# A minibinder against an Acetivibrio clariflavus DUF1878 protein

## The starting design and its footprint

The starting design is a 65-residue minibinder with three helices, two of which lie against the target, a DUF1878 domain-containing protein from Acetivibrio clariflavus. All structures and changes in binding described here are computed predictions, and none has been measured.

Target sequence: MDLLEYKIKLLHTIVTGMEGYNHSFFSFVIDHNITEEQTGIIMKALTLLKDRLTDGKVSEEIGEVMEGNSKHLKMLDKAALPSFTDFKEFSQALLGDEINPEYLLKSIYMQNIHKELCEYLLKDLKK

Starting binder sequence: MSLFDFLENASGPDFRLYHLIMFLYSEDQITKEELIQLFRALQKAEDEEEARSIFRDFLEKVESR

Predicted complex (target, then binder):
């Protein structure tokens, strides 16, 4: 029942927060049994990568509030532009090899989550 | 115990409110400064009840627009 309760709570959060909302990332999460904790880590990872895209590094303030003790998030704290390889390695470390990083990233993009970052990473993938 | 340790390890309502904030930021509904200020306020909270009050007040401000 914990999985069903999580899915219901996730959908409730979606409905209460958004107009014109689509559901591709949350559908991906549901379909691949990505946990609530993993979802949070994914969202934090995108924030770190967004900072790298805009500022060339993770700002000290964002690093302080987002990373905690997470080894998965610390691996992304680099003073460089983000790349699809960064996202792929993060995804494999957090979720394992069974989850396709490109499909995950596309689901995030289609749900309008950090659109500019997702476009950049998807273009980097094509290189 | 820091509030960030609590929020990262929590499996209850506080973790889900944390998710909502991250999604709001991801869609430009709140600014980077608002995100940082919220988390810093949460770090100063003395207990879970104060942390929940800080989250609730923040969300009400965002919803009121």
């Amino acid at each position: 029942m914990d999985l069903l309760e999580y899915k219901i709570k996730l959908l409730h959060t979606i409905v209460t927060g958004m107009e014109g909302y689509n559901h591709s990332f949350f559908s991906f999460v549901i379909d691949h049994n990505i946990t609530e904790e993993q979802t949070g880590i994914i969202m934090k990872a995108l924030t770190l990568l967004k900072d790298r895209l805009t500022d060339g590094k993770v700002s000290e303030e964002i690093g302080e509030v987002m990373e905690g003790n997470s080894k998965h998030l610390k691996m992304l704290d680099k003073a460089a532009l983000p790349s699809f390889t960064d996202f792929k390695e993060f995804s494999q470390a957090l979720l394992g090899d069974e989850i396709n990083p490109e499909y995950l990233l596309k689901s995030i993009y289609m749900q309008n989550i950090h659109k500019e970052l997702c476009e950049y990473l998807l273009k980097d993938l094509k290189k | 115990m820091s509030l960030f340790d609590f929020l990262e390890n929590a499996s209850g309502p506080d973790f889900r409110l944390y998710h909502l904030i991250m999604f709001l930021y991801s869609e430009d509904q709140i600014t980077k400064e608002e995100l940082i200020q919220l988390f810093r306020a949460l770090q100063k909270a003395e207990d879970e009840e104060e942390a929940r009050s800080i989250f609730r007040d923040f969300l009400e401000k965002v919803e009121s627009r």

On binder helix 2, M22 rests against target M43, K44 and M66, while F23 meets target F25, F26, M43 and I113. Binder S26 makes a backbone-to-backbone hydrogen bond with target H114. On helix 3, binder L35, I36 and F39 cover target E61, I62, V65 and M66, and binder K32 forms salt bridges with target D51 and D55.

Each step makes one or two swaps in the binder and is compared with the reference, the best design so far.

## The faces of helices 2 and 3

Step 1 makes E8L and K32E, which together are expected to hurt binding. The variant cannot be placed reliably on the target. Binder E8 has no lasting contact to lose, so suspicion falls on position 32, where glutamate would put a negative charge beside target D51 and D55. The reference stays.

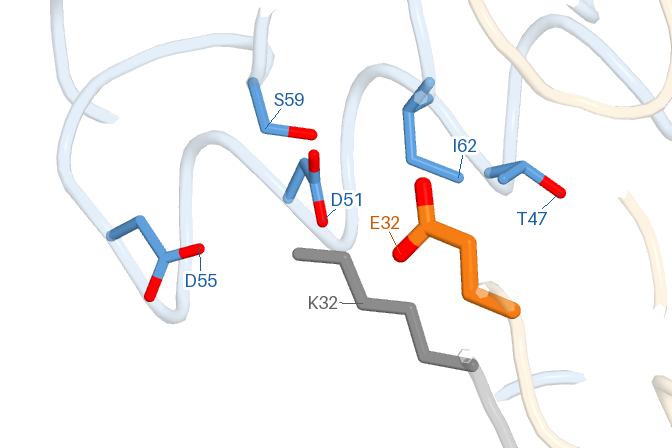
K32E is overlaid on the earlier pose near target D51, D55 and I62, with the old side chain gray, the new one orange and target residues blue. These views use one predicted model apiece and draw its polar contacts as dashes; some don't hold up in repeat predictions, and the text doesn't count them.

Step 2, E8Q with S26H, is also expected to hurt. In the reference, the small binder S26 sits against target I113 and H114. A histidine ring may crowd that backbone-to-backbone approach, but the variant's placement is uncertain and the swaps are not separated. Neither is kept.

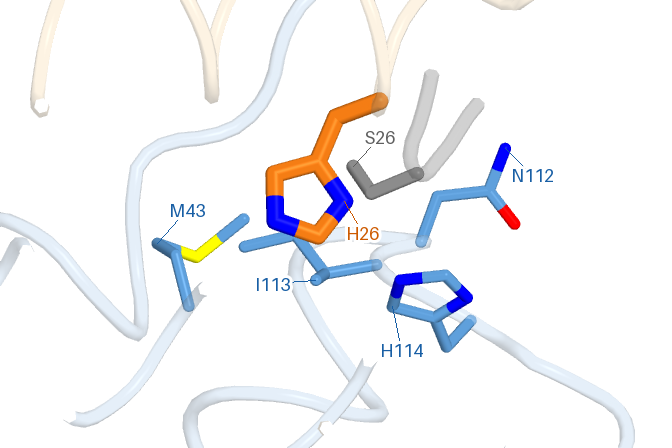
S26H is overlaid on the earlier pose beside target N112, I113 and H114.

Step 3 pairs K32Y with F39I and is expected to hurt. No dependable bound model emerges. Tyrosine cannot replace the salt bridges to target D51 and D55, and isoleucine has less reach than phenylalanine toward target V65 and M66. Either could be responsible, and both are dropped.

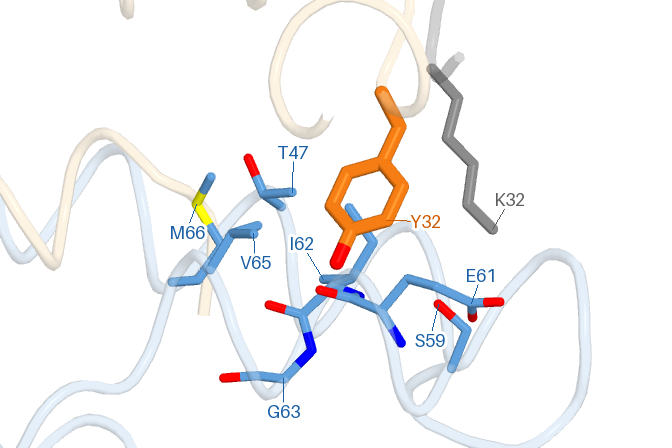
K32Y is overlaid on the earlier pose near target T47, S59 and I62.

In step 4, I36F alone is expected to hurt and is set aside. Binder I36 lies against target E61 and I62, and with phenylalanine the binding mode becomes uncertain. The site probably suits a compact aliphatic group better than a broad ring.

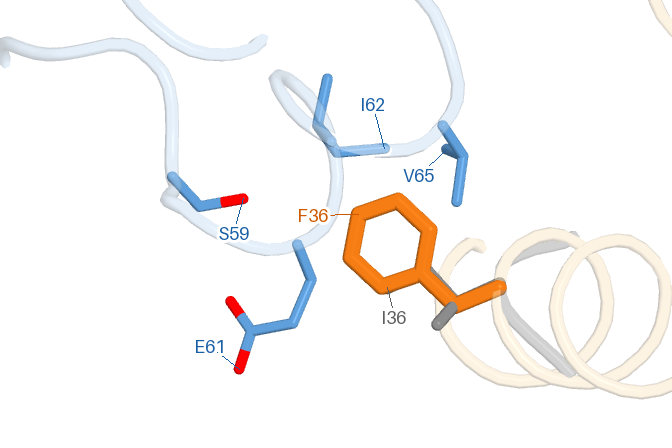
I36F is overlaid on the earlier pose beside target E61, I62 and V65.

Step 5 tries M22L, which is expected to help greatly. Leucine touches the same target residues as methionine: M43, K44 and M66. The gain therefore seems to come from fit, with a branched, less flexible side chain settling more readily into this largely nonpolar patch. The L22 design becomes the reference.

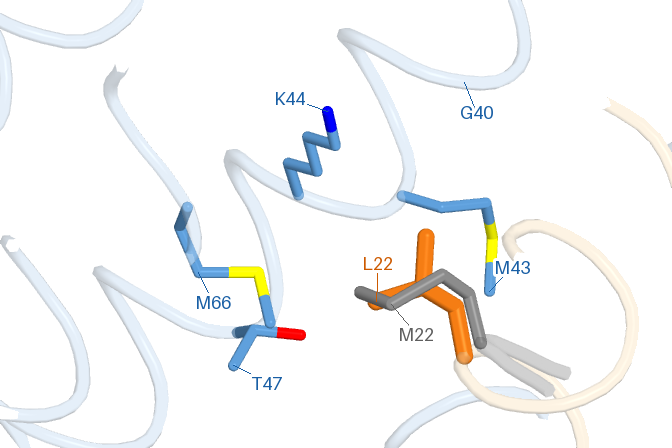
M22L is shown among target M43, K44 and M66.

Step 6 combines F15M and K32E, and binding is expected to suffer badly. The variant finds no reliable placement. Methionine replaces a ring lying against target E36 and E37, and glutamate again confronts target D51 and D55. Charge repulsion would fit both this result and step 1, though K32E is never tested alone. The reference stands.

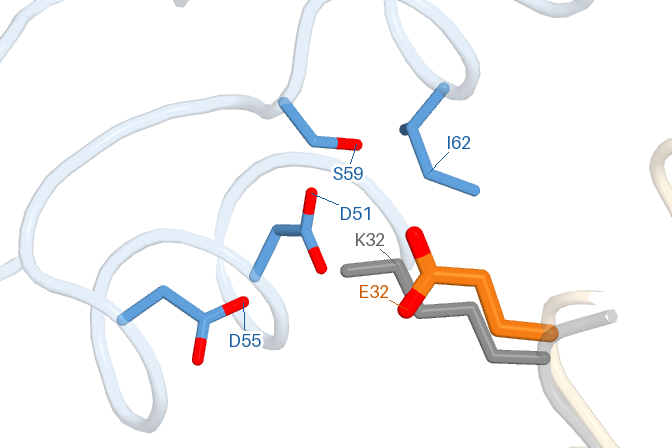
K32E is overlaid on the earlier pose near target D51, D55 and S59.

Step 7 makes L22K and F23V, a pair expected to hurt severely. Again the bound arrangement is unclear. Lysine would bring a charge between target M43 and M66, close to the positive K44, while valine would leave much of the space by target F25, F26 and I113 empty. Both plausibly weaken the hydrophobic center, and neither is retained.

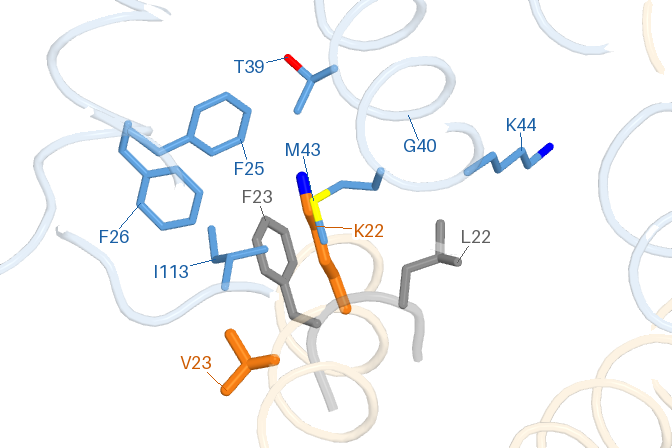
L22K and F23V are overlaid on the earlier pose near target F25, F26, M43, K44 and I113.

## Helix 1, its loop and the edge near target Y21

Step 8, N9Y with E27H, is expected to help. Binder E27 only grazes target Q111 and N112, whereas H27 hydrogen-bonds to their backbones and to target Y21, and leans on N112 and I113. Histidine can donate hydrogen bonds to backbone carbonyls, which a charged glutamate cannot. Binder Y9 gains just a light touch on target T13, so H27 looks the likelier contributor, although the binder also shifts. Both swaps enter the reference.

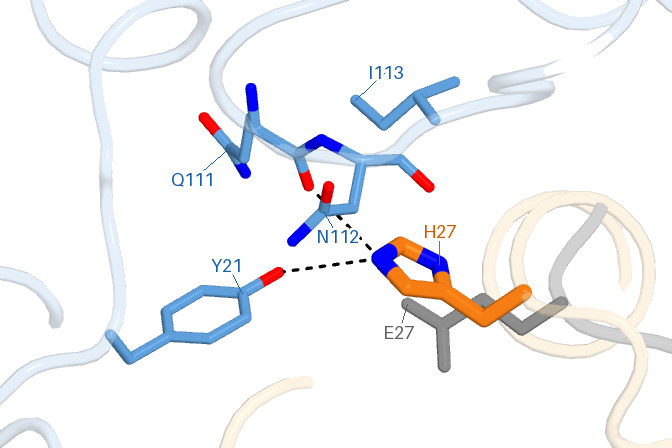
E27H is shown with target Y21, Q111, N112 and I113.

Step 9 introduces L7F and F15W, which are expected to hurt. Binder position 7 makes no persistent target contact with either residue. Binder F15 lies against target E36 and E37, but W15 loses that contact, perhaps because the larger ring cannot settle in the same place. Both swaps are discarded.

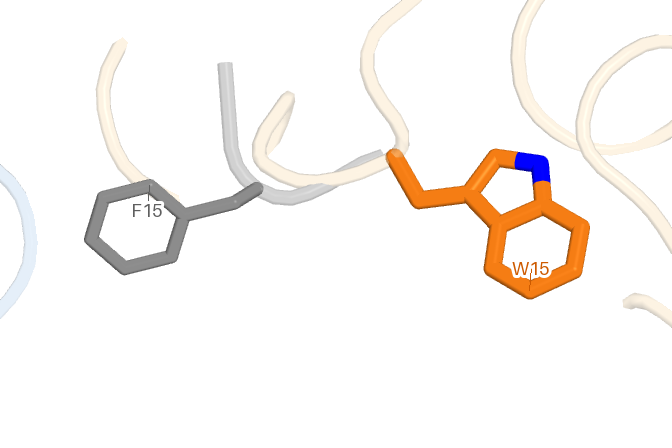
F15W is shown with the old binder overlaid on the new pose and no target residue close enough to draw.

In step 10, A10E is expected to hurt and is not kept. Neither residue holds a contact with the target, yet the binder moves and its H27 loses the hydrogen bond to target Y21. The effect appears indirect, and the contacts do not reveal why the binder moves.

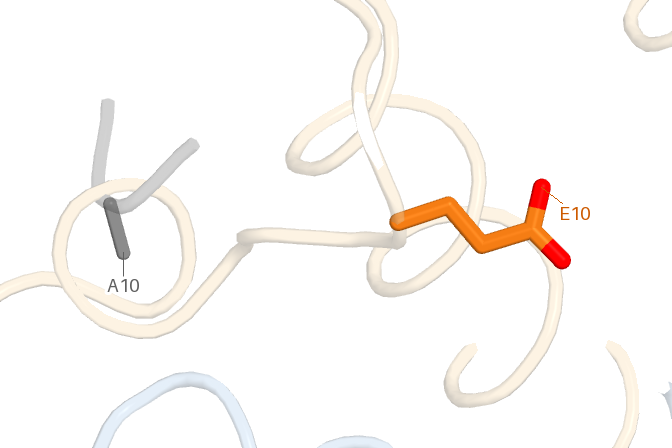
A10E is shown with the old binder overlaid on the new pose and no target residue within drawing range.

H19N, in step 11, is expected to hurt as well. Asparagine preserves the hydrogen bond to the backbone of target E36 but gives up the ring's close fit against E36 and G40. As the binder shifts, its F15 leaves target E37 and its H27 loses the bond to target Y21. The ring's bulk seems to matter beyond its hydrogen bonding, and H19 stays.

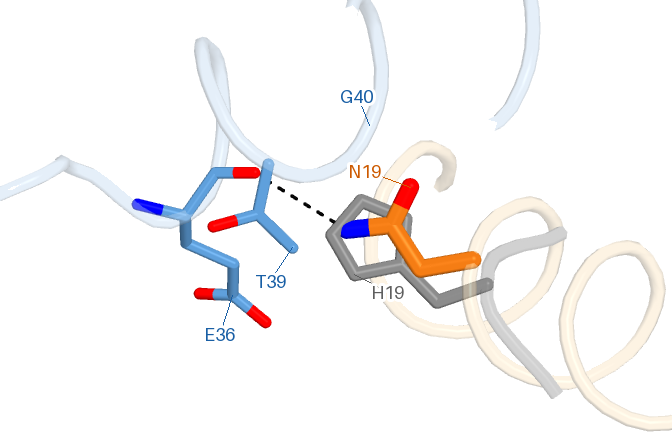
H19N is shown beside target E36, T39 and G40.

Step 12 tests F6E, which is expected to hurt. Binder F6 merely brushes target Y21, and glutamate makes no stable contact. The binder shifts, and its H27 loses hydrogen bonds to target Y21 and the Q111 backbone. The phenylalanine may help hold this edge in position, and it remains in the reference.

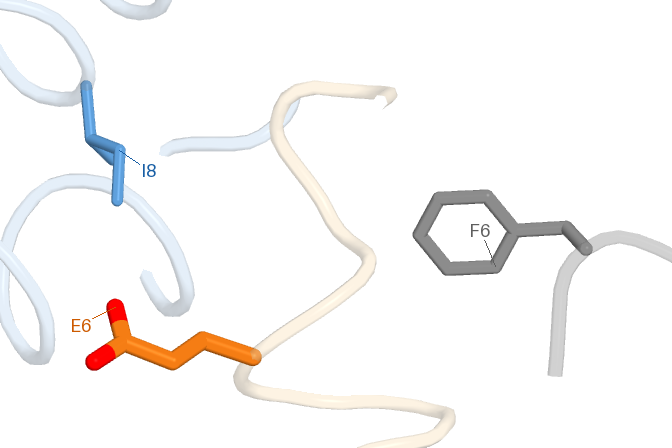
F6E is shown near target I8, with the old binder overlaid on the new pose.

## Around the hydrophobic center

Step 13 makes I36V and R40Q, with little change expected in binding. Binder V36 keeps the contacts with target E61 and I62 and adds V65. Glutamine gives up the salt bridge from binder R40 to target E64 and only skims V65. Elsewhere, binder H27 settles against target Y21 and binder K32 hydrogen-bonds to target S59. Gains and losses may cancel, and the reference is unchanged.

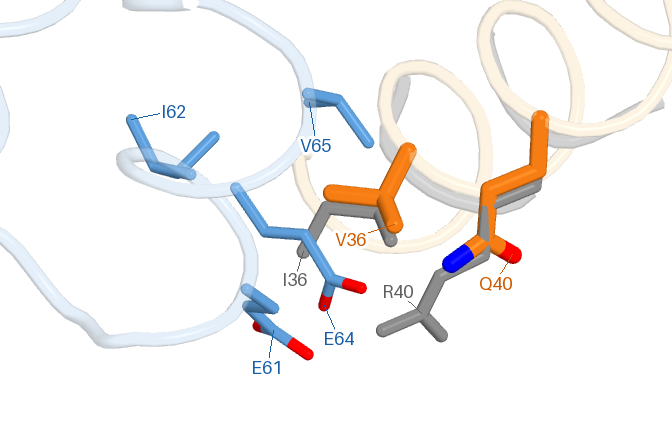
I36V and R40Q are shown with target E61, I62, E64 and V65.

Step 14 brings P13N and S26A, together expected to help. Binder P13 has no regular target contact, but N13 rests against target K9 and hydrogen-bonds to it through the backbone. Binder F15 moves from target E36 and E37 to K9 and L10, suggesting that removing proline lets the loop rearrange. Binder A26 keeps the serine's contacts with target I113 and H114, including the backbone bond, so the hydroxyl seems dispensable. The credit cannot be divided, and both swaps join the reference.

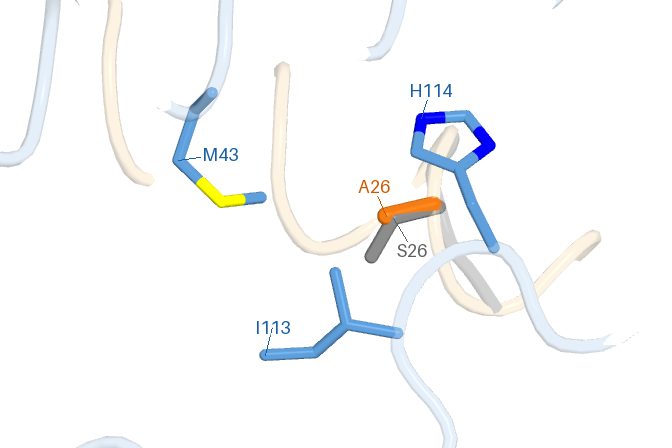
S26A is shown with target M43, I113 and H114.

Step 15, M1K with H27M, is expected to hurt. Binder M27 only grazes target Q111, N112 and I113, without the histidine's hydrogen bonds to Y21 and Q111. Binder K1 trades the methionine's contact with target G17 and backbone bond with E19 for a backbone bond to Y21. New bonds from binder S2 to target Y21 and binder Y9 to target T16 apparently do not compensate. Neither swap is carried forward.

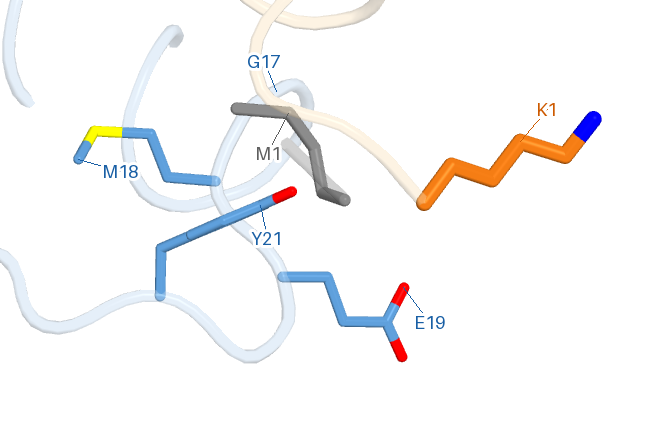
M1K is shown near target G17, M18, E19 and Y21.

In step 16, D5E and F23L are expected to leave binding about the same. Binder position 5 stays clear of the target. Binder L23 loses the contact with target F26 but holds M43 and I113, which suggests that hydrophobic bulk matters more here than aromaticity. The reference keeps D5 and F23.

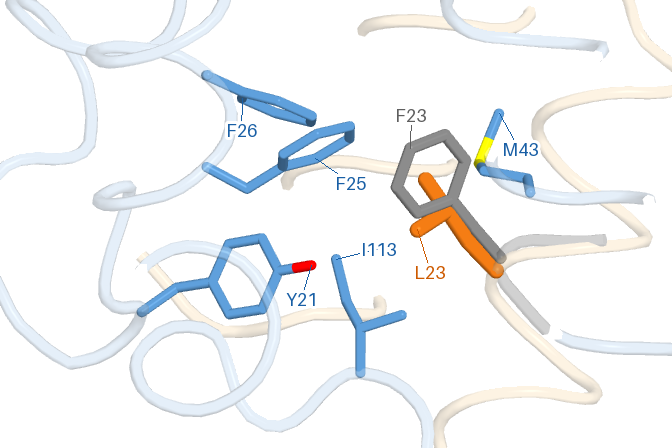
F23L is shown among target F25, F26, M43 and I113.

Step 17 makes Y9H and F39Q, and is expected to hurt a great deal. Binder Y9 lies against target H12, whereas H9 touches and hydrogen-bonds to target T16. Binder Q39 still meets target V65 and M66, and binder F23 gains a contact with target F25. The contacts alone hardly explain so large a loss, but burying a polar amide against valine and methionine is a plausible cause. Both swaps are dropped.

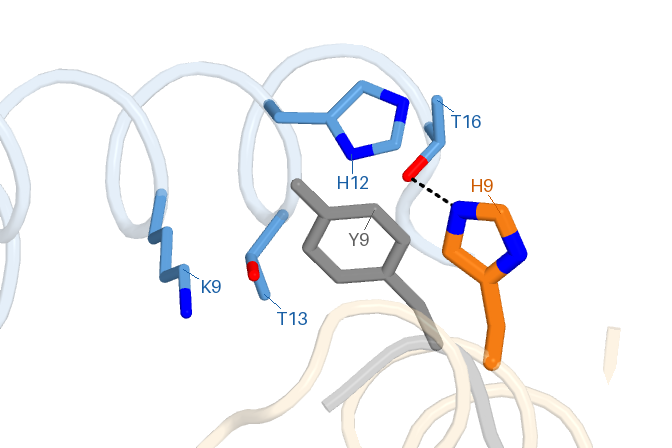
Y9H is shown near target K9, H12, T13 and T16.

## The resulting interface

The best design is the reference from step 14, carrying N9Y, P13N, M22L, S26A and E27H. Its interface is modelled with confidence, and it is predicted to bind far better than the start.

Final binder sequence: MSLFDFLEYASGNDFRLYHLILFLYAHDQITKEELIQLFRALQKAEDEEEARSIFRDFLEKVESR

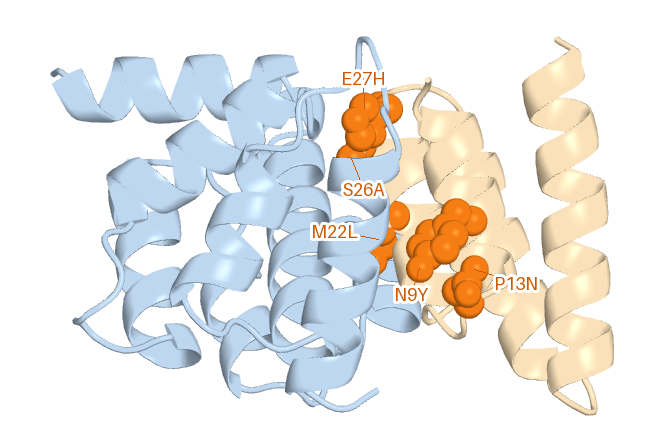
The whole final complex is shown with the target pale blue, the binder pale orange and side chains that differ from the start as orange spheres.

The predictions favor a hydrophobic center over target M43, I62, V65, M66 and I113. Leucine at binder position 22 has the clearest support. Alongside it, they favor phenylalanine or leucine at 23, a compact aliphatic residue at 36 and phenylalanine at 39.

Around that center, the favored binder has lysine at 32 facing target D51 and D55, a small residue at 26 against target H114, and histidines at 19 and 27 to meet target E36 and the Y21 edge. Phenylalanines at binder 6 and 15 and an asparagine at 13 accompany its contacts with target K9, L10 and T13. Much of this evidence comes from paired swaps and is correspondingly less certain.

The predictions argue against charged or polar groups in the center, bulky rings at binder 26 or 36, and glutamate at binder 6, 10 or 32.